# Mutations in an antibody Fv modelled against FliT

The target is the flagellar protein FliT from Lactobacillaceae.

Target sequence: MLSSAAISEIVDGLWLSVTSLLNETNRLKKHSRSQRDYDAVVAERVTPRLAALDELIDWLPTDRLSDAAQTRLAAIRQGMSQLKEDQHRQLDADLLKKRNLDREEGRISRHRRF

Starting Fv, with VH and VL each numbered sequentially: VH: QVQLQQPGAELVKPGASVKLSCKASGYTFTDYIVNWVKQRPGQGLEWIGNVVIDLDLINYNEKFKNKATLTVDTSSSTAYMQLSSLTSDDSAFYYCVRQAADRLDYWGQGTLVTVSA VL: EIVMTQAAPSVPVTPGESVSISCRSSKSLLRSDGKILLNWFLQRPGQSPQLLIYRASNRFSGVPDRFSGSGSETAFTLRTSRVEAEDVGVYYCMQALALPYTFGSGTKLELK

This is the structural model for those sequences.
């Protein structure tokens, strides 16, 4: 049986993990140049962690936690929900098209430097 | 002890924007979630969205994501909701609500926004 | 999104009687840890809502013990025994399982 202090350390670790994944997926949504590139990075770096995090969050005993710690777990669950949505996100084709056009214009202006 | 202080009323013109404040006291602001709820006079309750301060995560009800913008200022323990492009449909009470765990436990007194025709 | 239904828009009551208010959800509110994420609120005339019951059956701090909640995964009941004048108002259920959080349409408790 884990102490309340040990459970709190696990909650803090979960918070850091979910924050890291949210930052990663937000960067991918903003900067990916194709749906294929987005999907590939998500499949490699995000998807494998979600199932394990879900299992740990769902198994974690919460009755001995303070209101603040239980609220942090509620927040973590909301972050996980966002990550699951992002796992299967279809990027806007018009934004991808514009993003690639803007990149090509920037490359032309920098000329042939490699 | 826990208090969420809101101004009582705002009178605004159609097409304008308004920024509603919610000053928290009596608890550690960043440890809890702040929710916003709409209630038209004599009507039911609609959840607008919330701010998960520690994750810097803002969740919107899809119905309101082009209407409301949620922010916080942790230095003043104040949550804000900006409502844009106001119409008569936006005339309502707007509550800020603290969330502890899965409970919406403490409610502000609400701000009555009136959009004059 | 999860639809919350309160079929009765009002319930007339005589002071001292017991009354029950029903709420149903379109999906189970049972979370994986066995908690049922259903809140009940009372809004008295001219006031903001106040929390009465969380997790379907737990009274919030300061709520009189004449209030109780019960329910299963999709069907919930708020009961108040020995109704008092201060119990008049509109009762709302709310699910806290999935975003967007959603409320029932409310049930007004009225004195006969």
């Amino acid at each position: 049986m884990l102490s309340s202090a040990a459970i709190s350390e696990i909650v803090d670790g979960l918070w850091l993990s979910v924050t890291s994944l949210l930052n990663e997926t937000n960067r991918l949504k903003k900067h990916s140049r194709s749906q294929r590139d987005y999907d590939a990075v998500v499949a490699e770096r995000v998807t494998p962690r979600l199932a394990a995090l879900d299992e740990l969050i769902d198994w974690l005993p919460t009755d001995r936690l303070s209101d603040a710690a239980q609220t942090r777990l509620a927040a973590i669950r909301q972050g996980m929900s966002q990550l699951k949505e992002d796992q299967h996100r279809q990027l806007d084709a018009d934004l991808l098209k514009k993003r690639n056009l803007d990149r090509e214009e920037g490359r032309i202006s920098r000329h042939r430097r490699f | 002890q826990v208090q969420l202080q809101q101004p009582g009323a705002e009178l605004v013109k159609p097409g304008a924007s308004v920024k509603l404040s919610c000053k928290a006291s009596g608890y550690t602001f960043t440890d809890y979630i702040v929710n916003w709820v709409k209630q038209r006079p004599g009507q039911g309750l609609e959840w607008i969205g919330n701010v998960v301060i520690d994750l810097d995560l803002i969740n919107y009800n899809e119905k309101f994501k082009n209407k409301a913008t949620l922010t916080v200022d942790t230095s003043s323990s104040t949550a804000y909701m900006q409502l844009s492009s106001l119409t008569s449909d936006d005339s309502a009470f707007y509550y800020c609500v603290r969330q502890a765990a899965d409970r919406l436990d403490y409610w502000g007194q609400g701000t009555l926004v009136t959009v004059s025709a | 999104e999860i639809v919350m239904t309160q079929a009765a828009p009002s319930v007339p009551v005589t002071p001292g009687e017991s009354v029950s208010i029903s709420c149903r959800s379109s999906k189970s509110l049972l979370r994986s840890d066995g908690k049922i994420l259903l809140n009940w609120f009372l809004q008295r005339p001219g006031q903001s809502p106040q929390l009465l019951i969380y997790r379907a059956s737990n009274r919030f701090s300061g709520v009189p013990d004449r209030f109780s909640g019960s329910g299963s995964e999709t069907a919930f009941t708020l009961r108040t025994s020995r109704v008092e004048a201060e119990d008049v108002g509109v009762y709302y259920c709310m699910q806290a399982l999935a975003l967007p959080y959603t409320f029932g349409s409310g049930t007004k408790l009225e004195l006969k």

All structures and binding effects described here are computed predictions, and none has been measured.

## VH D31E + VH L57V

With VH D31E + VH L57V, predicted affinity is essentially unchanged. In CDR-H1, Asp31 rests against target Ala68, which the longer Glu only grazes. In CDR-H2, Val57 trades leucine's contact with target Gln78 for target Leu22, while VH Val52 takes up Gln78. The salt bridge from VH Asp54 to target Arg72 disappears. Gains and losses may cancel, and the starting design remains the best so far.

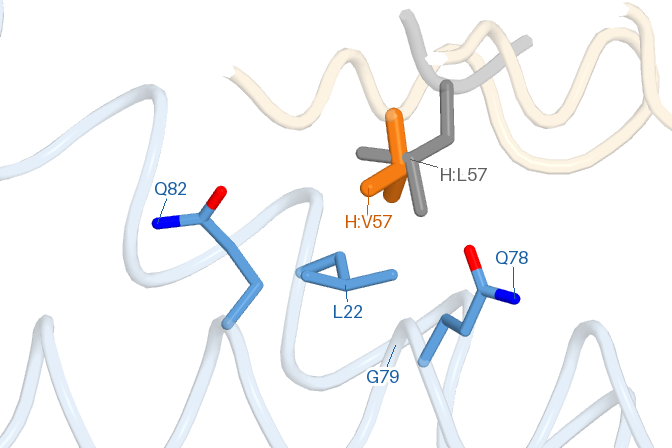
VH L57V near target Leu22, Gln78, Gly79 and Gln82, with the old side chain gray, the new one orange and target residues blue. Throughout, dashed lines are the polar contacts of just the one model drawn; the text follows the consensus of the predictions, so the two can differ.

## VH Y32L + VH R103K

VH Y32L + VH R103K is predicted to impair binding. Tyr32 in CDR-H1 spans target Asp67 and Thr71, but Leu reaches only Thr71. Arg103 in CDR-H3 forms a salt bridge with Asp67, whereas Lys finds no lasting partner despite its equal charge. Both mutations withdraw from the same aspartate, which plausibly explains the decline.

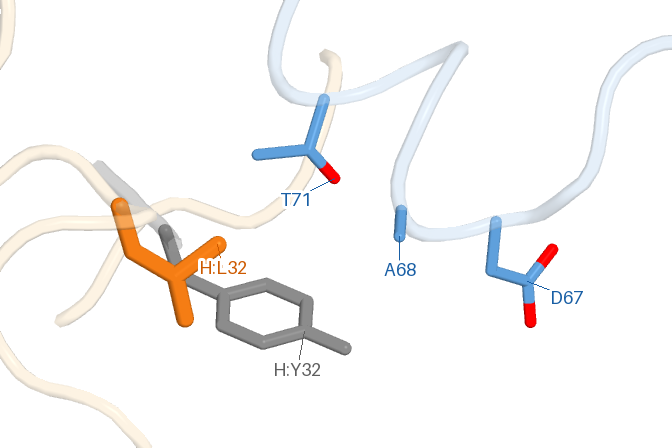
VH Y32L beside target Asp67, Ala68 and Thr71.

## VH I33V + VL Y101F

The design with VH I33V + VL Y101F is a poorer predicted binder. Ile33 in CDR-H1 lies against Thr71 and Ala75 of a target helix; Val, one carbon smaller, just brushes Thr71. In CDR-L3, Phe101 lacks the tyrosine hydroxyl and loses the hydrogen bond to target Gln78. Either small deletion could be responsible.

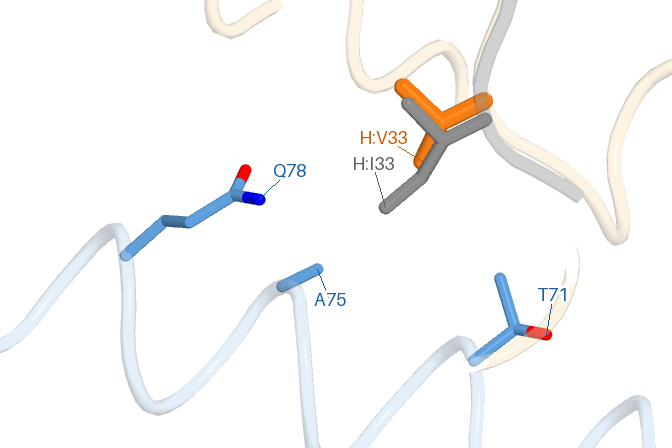
VH I33V with target Thr71, Ala75 and Gln78.

## VH I33V + VL S32N

Predicted affinity is much lower with VH I33V + VL S32N. Val33 again gives up most of isoleucine's packing on target Thr71 and Ala75. In CDR-L1, Asn32 preserves both the hydrogen bond and the packing that Ser makes with target Asp58. The shortened VH side chain may contribute, but the contacts do not explain so large a drop.

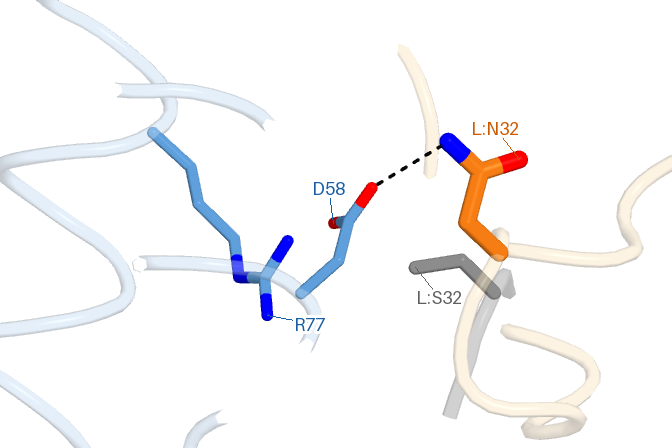
VL S32N beside target Asp58 and Arg77.

## VH N50H + VH R103Y

VH N50H + VH R103Y is expected to reduce affinity. Asn50 in CDR-H2 hydrogen-bonds to target Gln78, while His merely leans against it. Neutral Tyr103 gives up the salt bridge to target Asp67 without making another stable contact. New contacts from CDR-H2 to target Trp15 and Leu22 apparently cannot offset these polar losses.

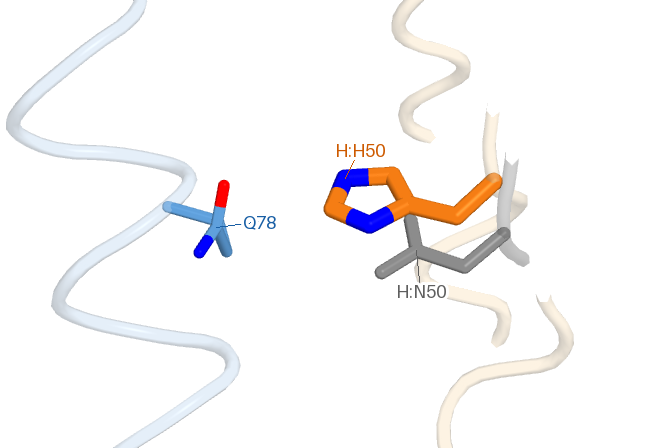
VH N50H next to target Gln78.

## VH L57I + VH A101Y

VH L57I + VH A101Y is far inferior by the score, and no reliable bound arrangement emerges. Beforehand, Leu57 touches target Gln78, and Ala101 in CDR-H3 sits against target Gln70 with its backbone hydrogen-bonded to Thr71. An aromatic ring may not fit so close to the helix, although the new contacts are unknown and Ile57 cannot be excluded as a cause.

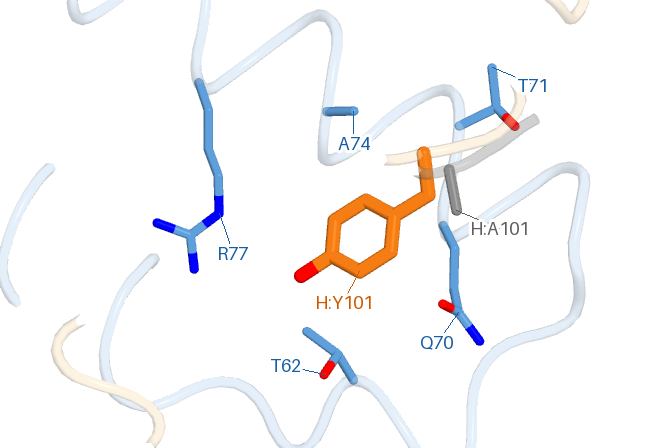
VH A101Y among target Thr62, Gln70, Thr71, Ala74 and Arg77.

## VL I36T + VL A98G

VL I36T + VL A98G is predicted to improve binding. Neither position 36 in CDR-L1 nor position 98 in CDR-L3 holds a steady contact with the target, before or after mutation, so direct contacts offer no explanation. The smaller residues might let their loops settle differently. This becomes the best design so far, and both mutations carry forward.

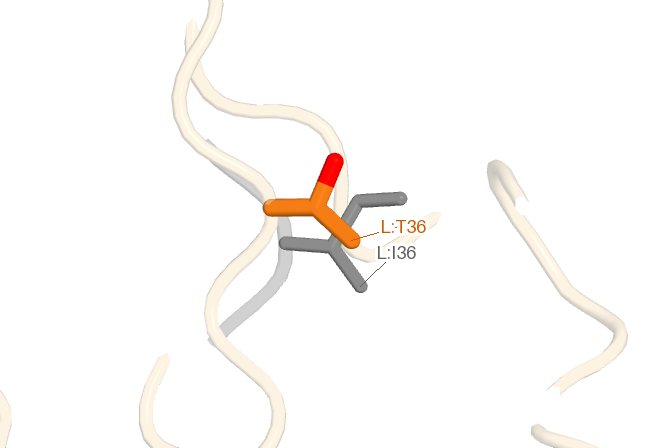
VL I36T, with no target residue near enough to be drawn.

## VH L57Y + VL N58K

Predicted affinity is higher with VH L57Y + VL N58K. Leu57, by now lying against target Gln78 and Gln82, gives way to a tyrosine that packs on target Trp15 and hydrogen-bonds to the backbone of Ala75 and Gly79. Position 58 in CDR-L2 has no stable target contact as Asn or Lys, but nearby VL Arg55 exchanges its hydrogen bond to target Gln70 for a salt bridge to Asp63. The gain could arise on either chain, and both mutations enter the best design so far.

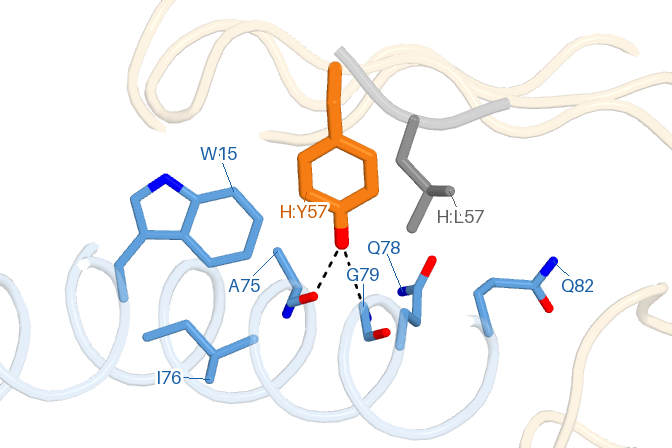
VH L57Y with target Trp15, Ala75, Ile76, Gln78, Gly79 and Gln82.

## VL K35R + VL R55I

VL K35R + VL R55I yields a poorer predicted binder. Lys35 in CDR-L1 and Arg55 in CDR-L2 both form salt bridges with Asp63 in a target loop. Arg35 keeps its bridge and adds a hydrogen bond to target Gln70, but nonpolar Ile55 loses touch with the target. VH Asn50 also releases target Gln78. Removing a positive charge beside an acidic loop is a plausible cost.

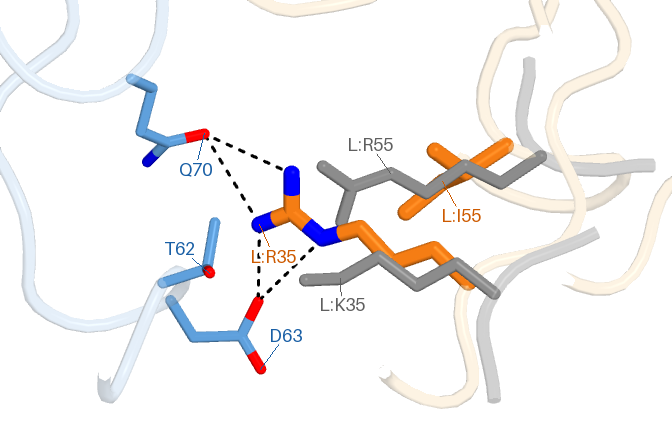
VL K35R + VL R55I near target Thr62, Asp63 and Gln70.

## VH D54S + VL R31N

VH D54S + VL R31N is expected to reduce affinity sharply. Ser54 in CDR-H2 loses aspartate's salt bridge to target Arg72. In CDR-L1, Arg31 lies against target Arg77 despite their like charges; Asn removes that repulsion but hardly reaches Arg77. VH Ile33 also slips off target Ala75. Contacts weaken on both chains, so this design cannot separate the two effects.

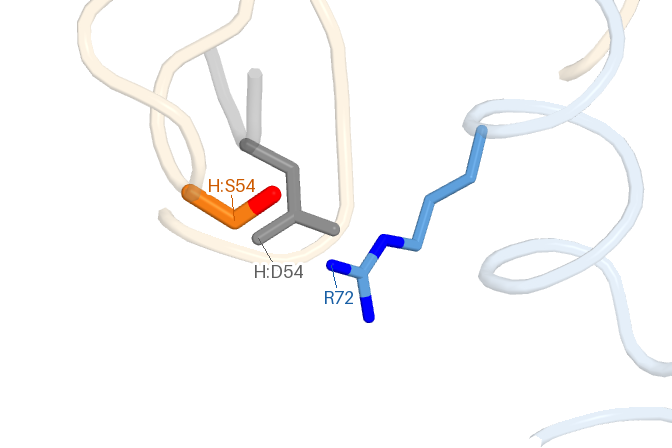
VH D54S beside target Arg72.

## VL K35Y + VL Y101R

Predicted affinity is lower with VL K35Y + VL Y101R. Tyr35 rests on target Thr62 in place of lysine's salt bridge to Asp63, and VL Arg55 loses its bridge to that aspartate too. Arg101 only skims target Gln78, without the hydrogen bond that tyrosine supplies. The added packing seems a poor exchange for these polar interactions.

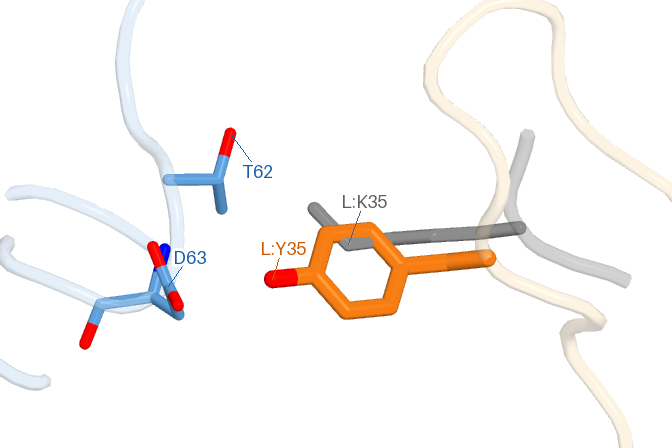
VL K35Y near target Thr62 and Asp63.

## VL R31E + VL S32Y

The design with VL R31E + VL S32Y is a much poorer predicted binder. Glu31 turns the like-charge pairing with target Arg77 into a salt bridge, which looks favorable in isolation. Bulky Tyr32, however, packs on target Asp58 without serine's hydrogen bond. VH Ile33 loses target Ala75 and VH Asn50 loses Gln78, suggesting that the altered CDR-L1 disturbs the fit of the whole Fv.

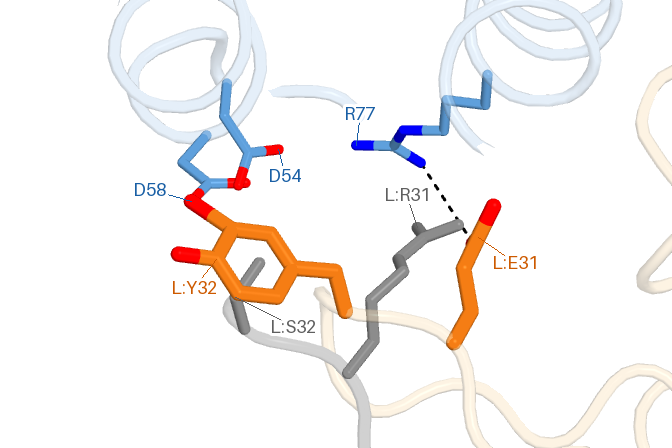
VL S32Y + VL R31E with target Asp54, Asp58 and Arg77.

## VH I33L + VL R31W

VH I33L + VL R31W is predicted to impair binding severely. Leu33, branched differently from Ile, keeps target Thr71 but misses Ala75. Trp31 packs on target Arg77 without charge repulsion, yet VL Arg55 loses its salt bridge to target Asp63. Replacing Arg31 again accompanies a large decline, though always alongside another mutation.

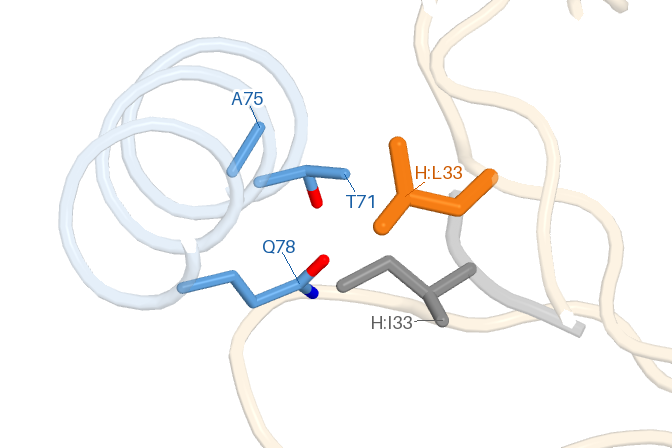
VH I33L with target Thr71, Ala75 and Gln78.

## VL K35N + VL L99R

VL K35N + VL L99R is inferior by the score. Neutral Asn35 reduces the salt bridge with target Asp63 to a hydrogen bond. Leu99 in CDR-L3 lies against target Gln78 and Gln82, which the flexible, charged Arg scarcely touches. VH Asn50 also loses its bond to Gln78, so weaker contacts with both the loop and the helix may contribute.

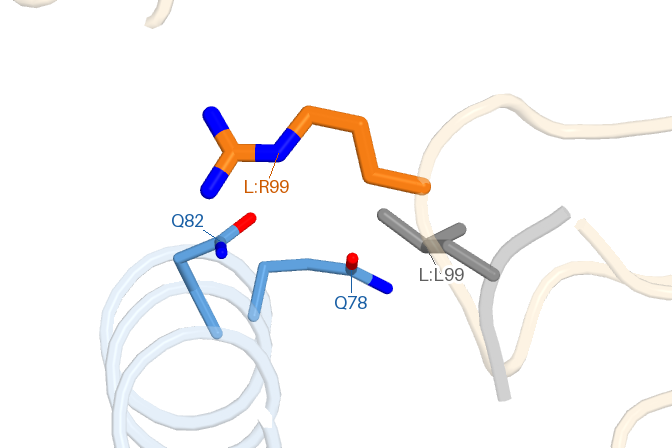
VL L99R beside target Gln78 and Gln82.

## VH I53L + VH D54S + VH Y57L

VH I53L + VH D54S + VH Y57L is expected to enhance affinity. Within CDR-H2, position 53 has no lasting target contact as Ile or Leu. Residue 54 exchanges its salt bridge with target Arg72 for a backbone hydrogen bond to Trp15, and the restored Leu57 returns to target Gln78 and Gln82. VH Leu55 gains target Val18, while VH Tyr32 gains Ala68 and Thr71.

Closer packing probably outweighs the lost polar bonds. The Arg72 bridge is dispensable here, which suggests that the earlier decline with D54S depended on VL R31N or on the surrounding CDR-H2 sequence. All three mutations pass into the best design so far.

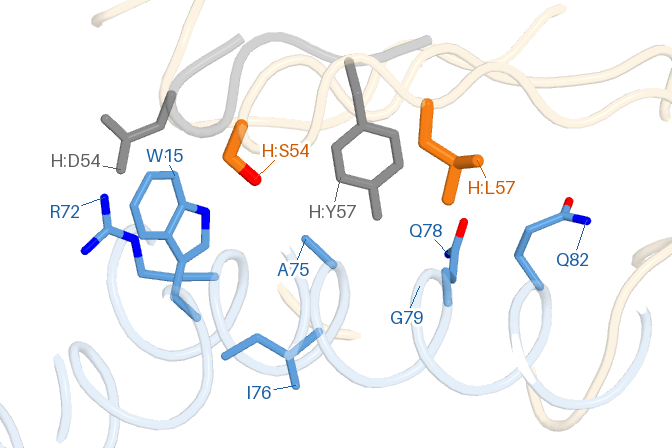
VH Y57L + VH D54S with target Trp15, Arg72, Ala75, Ile76, Gln78, Gly79 and Gln82.

## VH A100Y + VL D33Y + VL Y101I

Predicted affinity is far lower with VH A100Y + VL D33Y + VL Y101I, and the Fv cannot be placed on the target with confidence. Before mutation, Ala100 in CDR-H3 touches target Asp67, Asp33 in CDR-L1 touches target Asp58 and forms a salt bridge with Arg77, and VL Tyr101 hydrogen-bonds to target Gln78. Crowding by the new rings and the removal of polar partners are both possible causes.

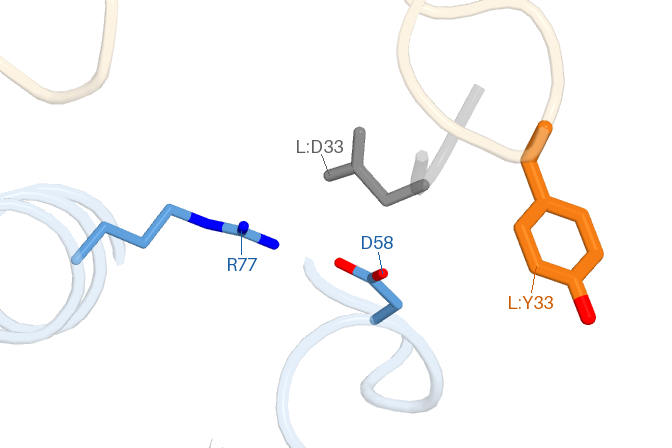
VL D33Y near target Asp58 and Arg77, with the variant superimposed on the earlier design's pose.

## VH I33L + VH A101M

VH I33L + VH A101M gives a poorer predicted binder. Met101 retains alanine's packing on target Gln70 and its backbone hydrogen bond to Thr71. Leu33 only brushes target Thr71, Ala75 and Gln78, while VH Leu55 loses target Val18 and VH Leu57 loses Gln78. A looser fit at position 33 may be responsible, although methionine's bulk could also displace neighboring loops.

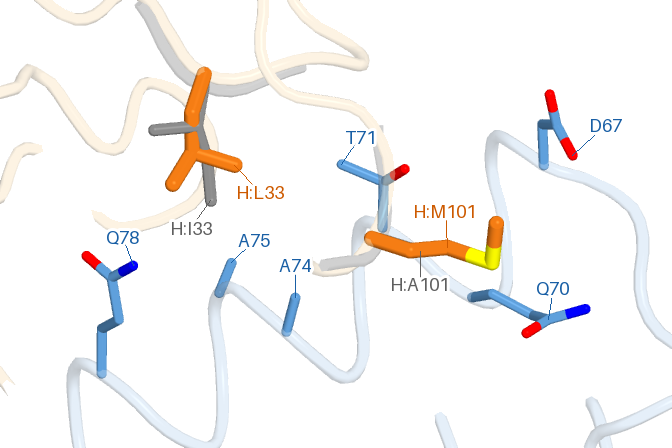
VH A101M + VH I33L with target Asp67, Gln70, Thr71, Ala74, Ala75 and Gln78.

## The resulting design

The best design overall carries VH I53L + VH D54S + VL I36T + VL N58K + VL A98G, with VH position 57 back at its original leucine. Its predicted affinity is much higher than that of the starting Fv, and its interface is modelled with confidence.

Final Fv: VH: QVQLQQPGAELVKPGASVKLSCKASGYTFTDYIVNWVKQRPGQGLEWIGNVVLSLDLINYNEKFKNKATLTVDTSSSTAYMQLSSLTSDDSAFYYCVRQAADRLDYWGQGTLVTVSA VL: EIVMTQAAPSVPVTPGESVSISCRSSKSLLRSDGKTLLNWFLQRPGQSPQLLIYRASKRFSGVPDRFSGSGSETAFTLRTSRVEAEDVGVYYCMQALGLPYTFGSGTKLELK

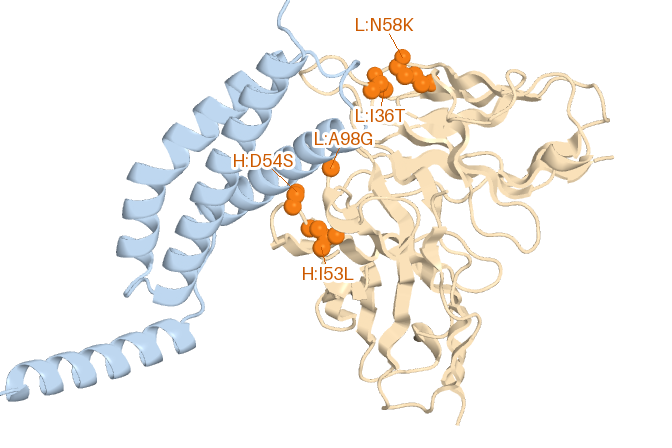
The whole final complex, with the target pale blue, the binder pale orange and side chains that differ from the start as orange spheres.

## What the predictions favor against FliT

Because mutations were always combined, preferences at single positions remain inferences. Along the target helix from Asp67 to Gln82, the predictions favor a close fit: aromatic VH Tyr32, β-branched VH Ile33 over Thr71 and Ala75, and small alanines at VH 100 and 101. Target Gln78 is best served by hydrogen bonds from VH Asn50, VH Asn59 and VL Tyr101, with VL Leu99 packed alongside. Nonpolar VH Leu55 covers target Trp15, Val18 and Leu22.

The target's acidic residues call for VH Arg103 at Asp67, VL Lys35 and Arg55 at Asp63, and a small hydrogen-bond donor, VL Ser32, at Asp58. At target Arg77, the predictions favor keeping both VL Asp33 and, despite its like charge, VL Arg31.

The changes to avoid are tyrosines at VH 100 or 101, Val or Leu at VH 33, and loss of the polar partners of target Asp63, Asp67 and Gln78. The room for predicted improvement appears to lie in CDR-H2 positions 53, 54 and 57 and in VL loop residues that make no steady target contact.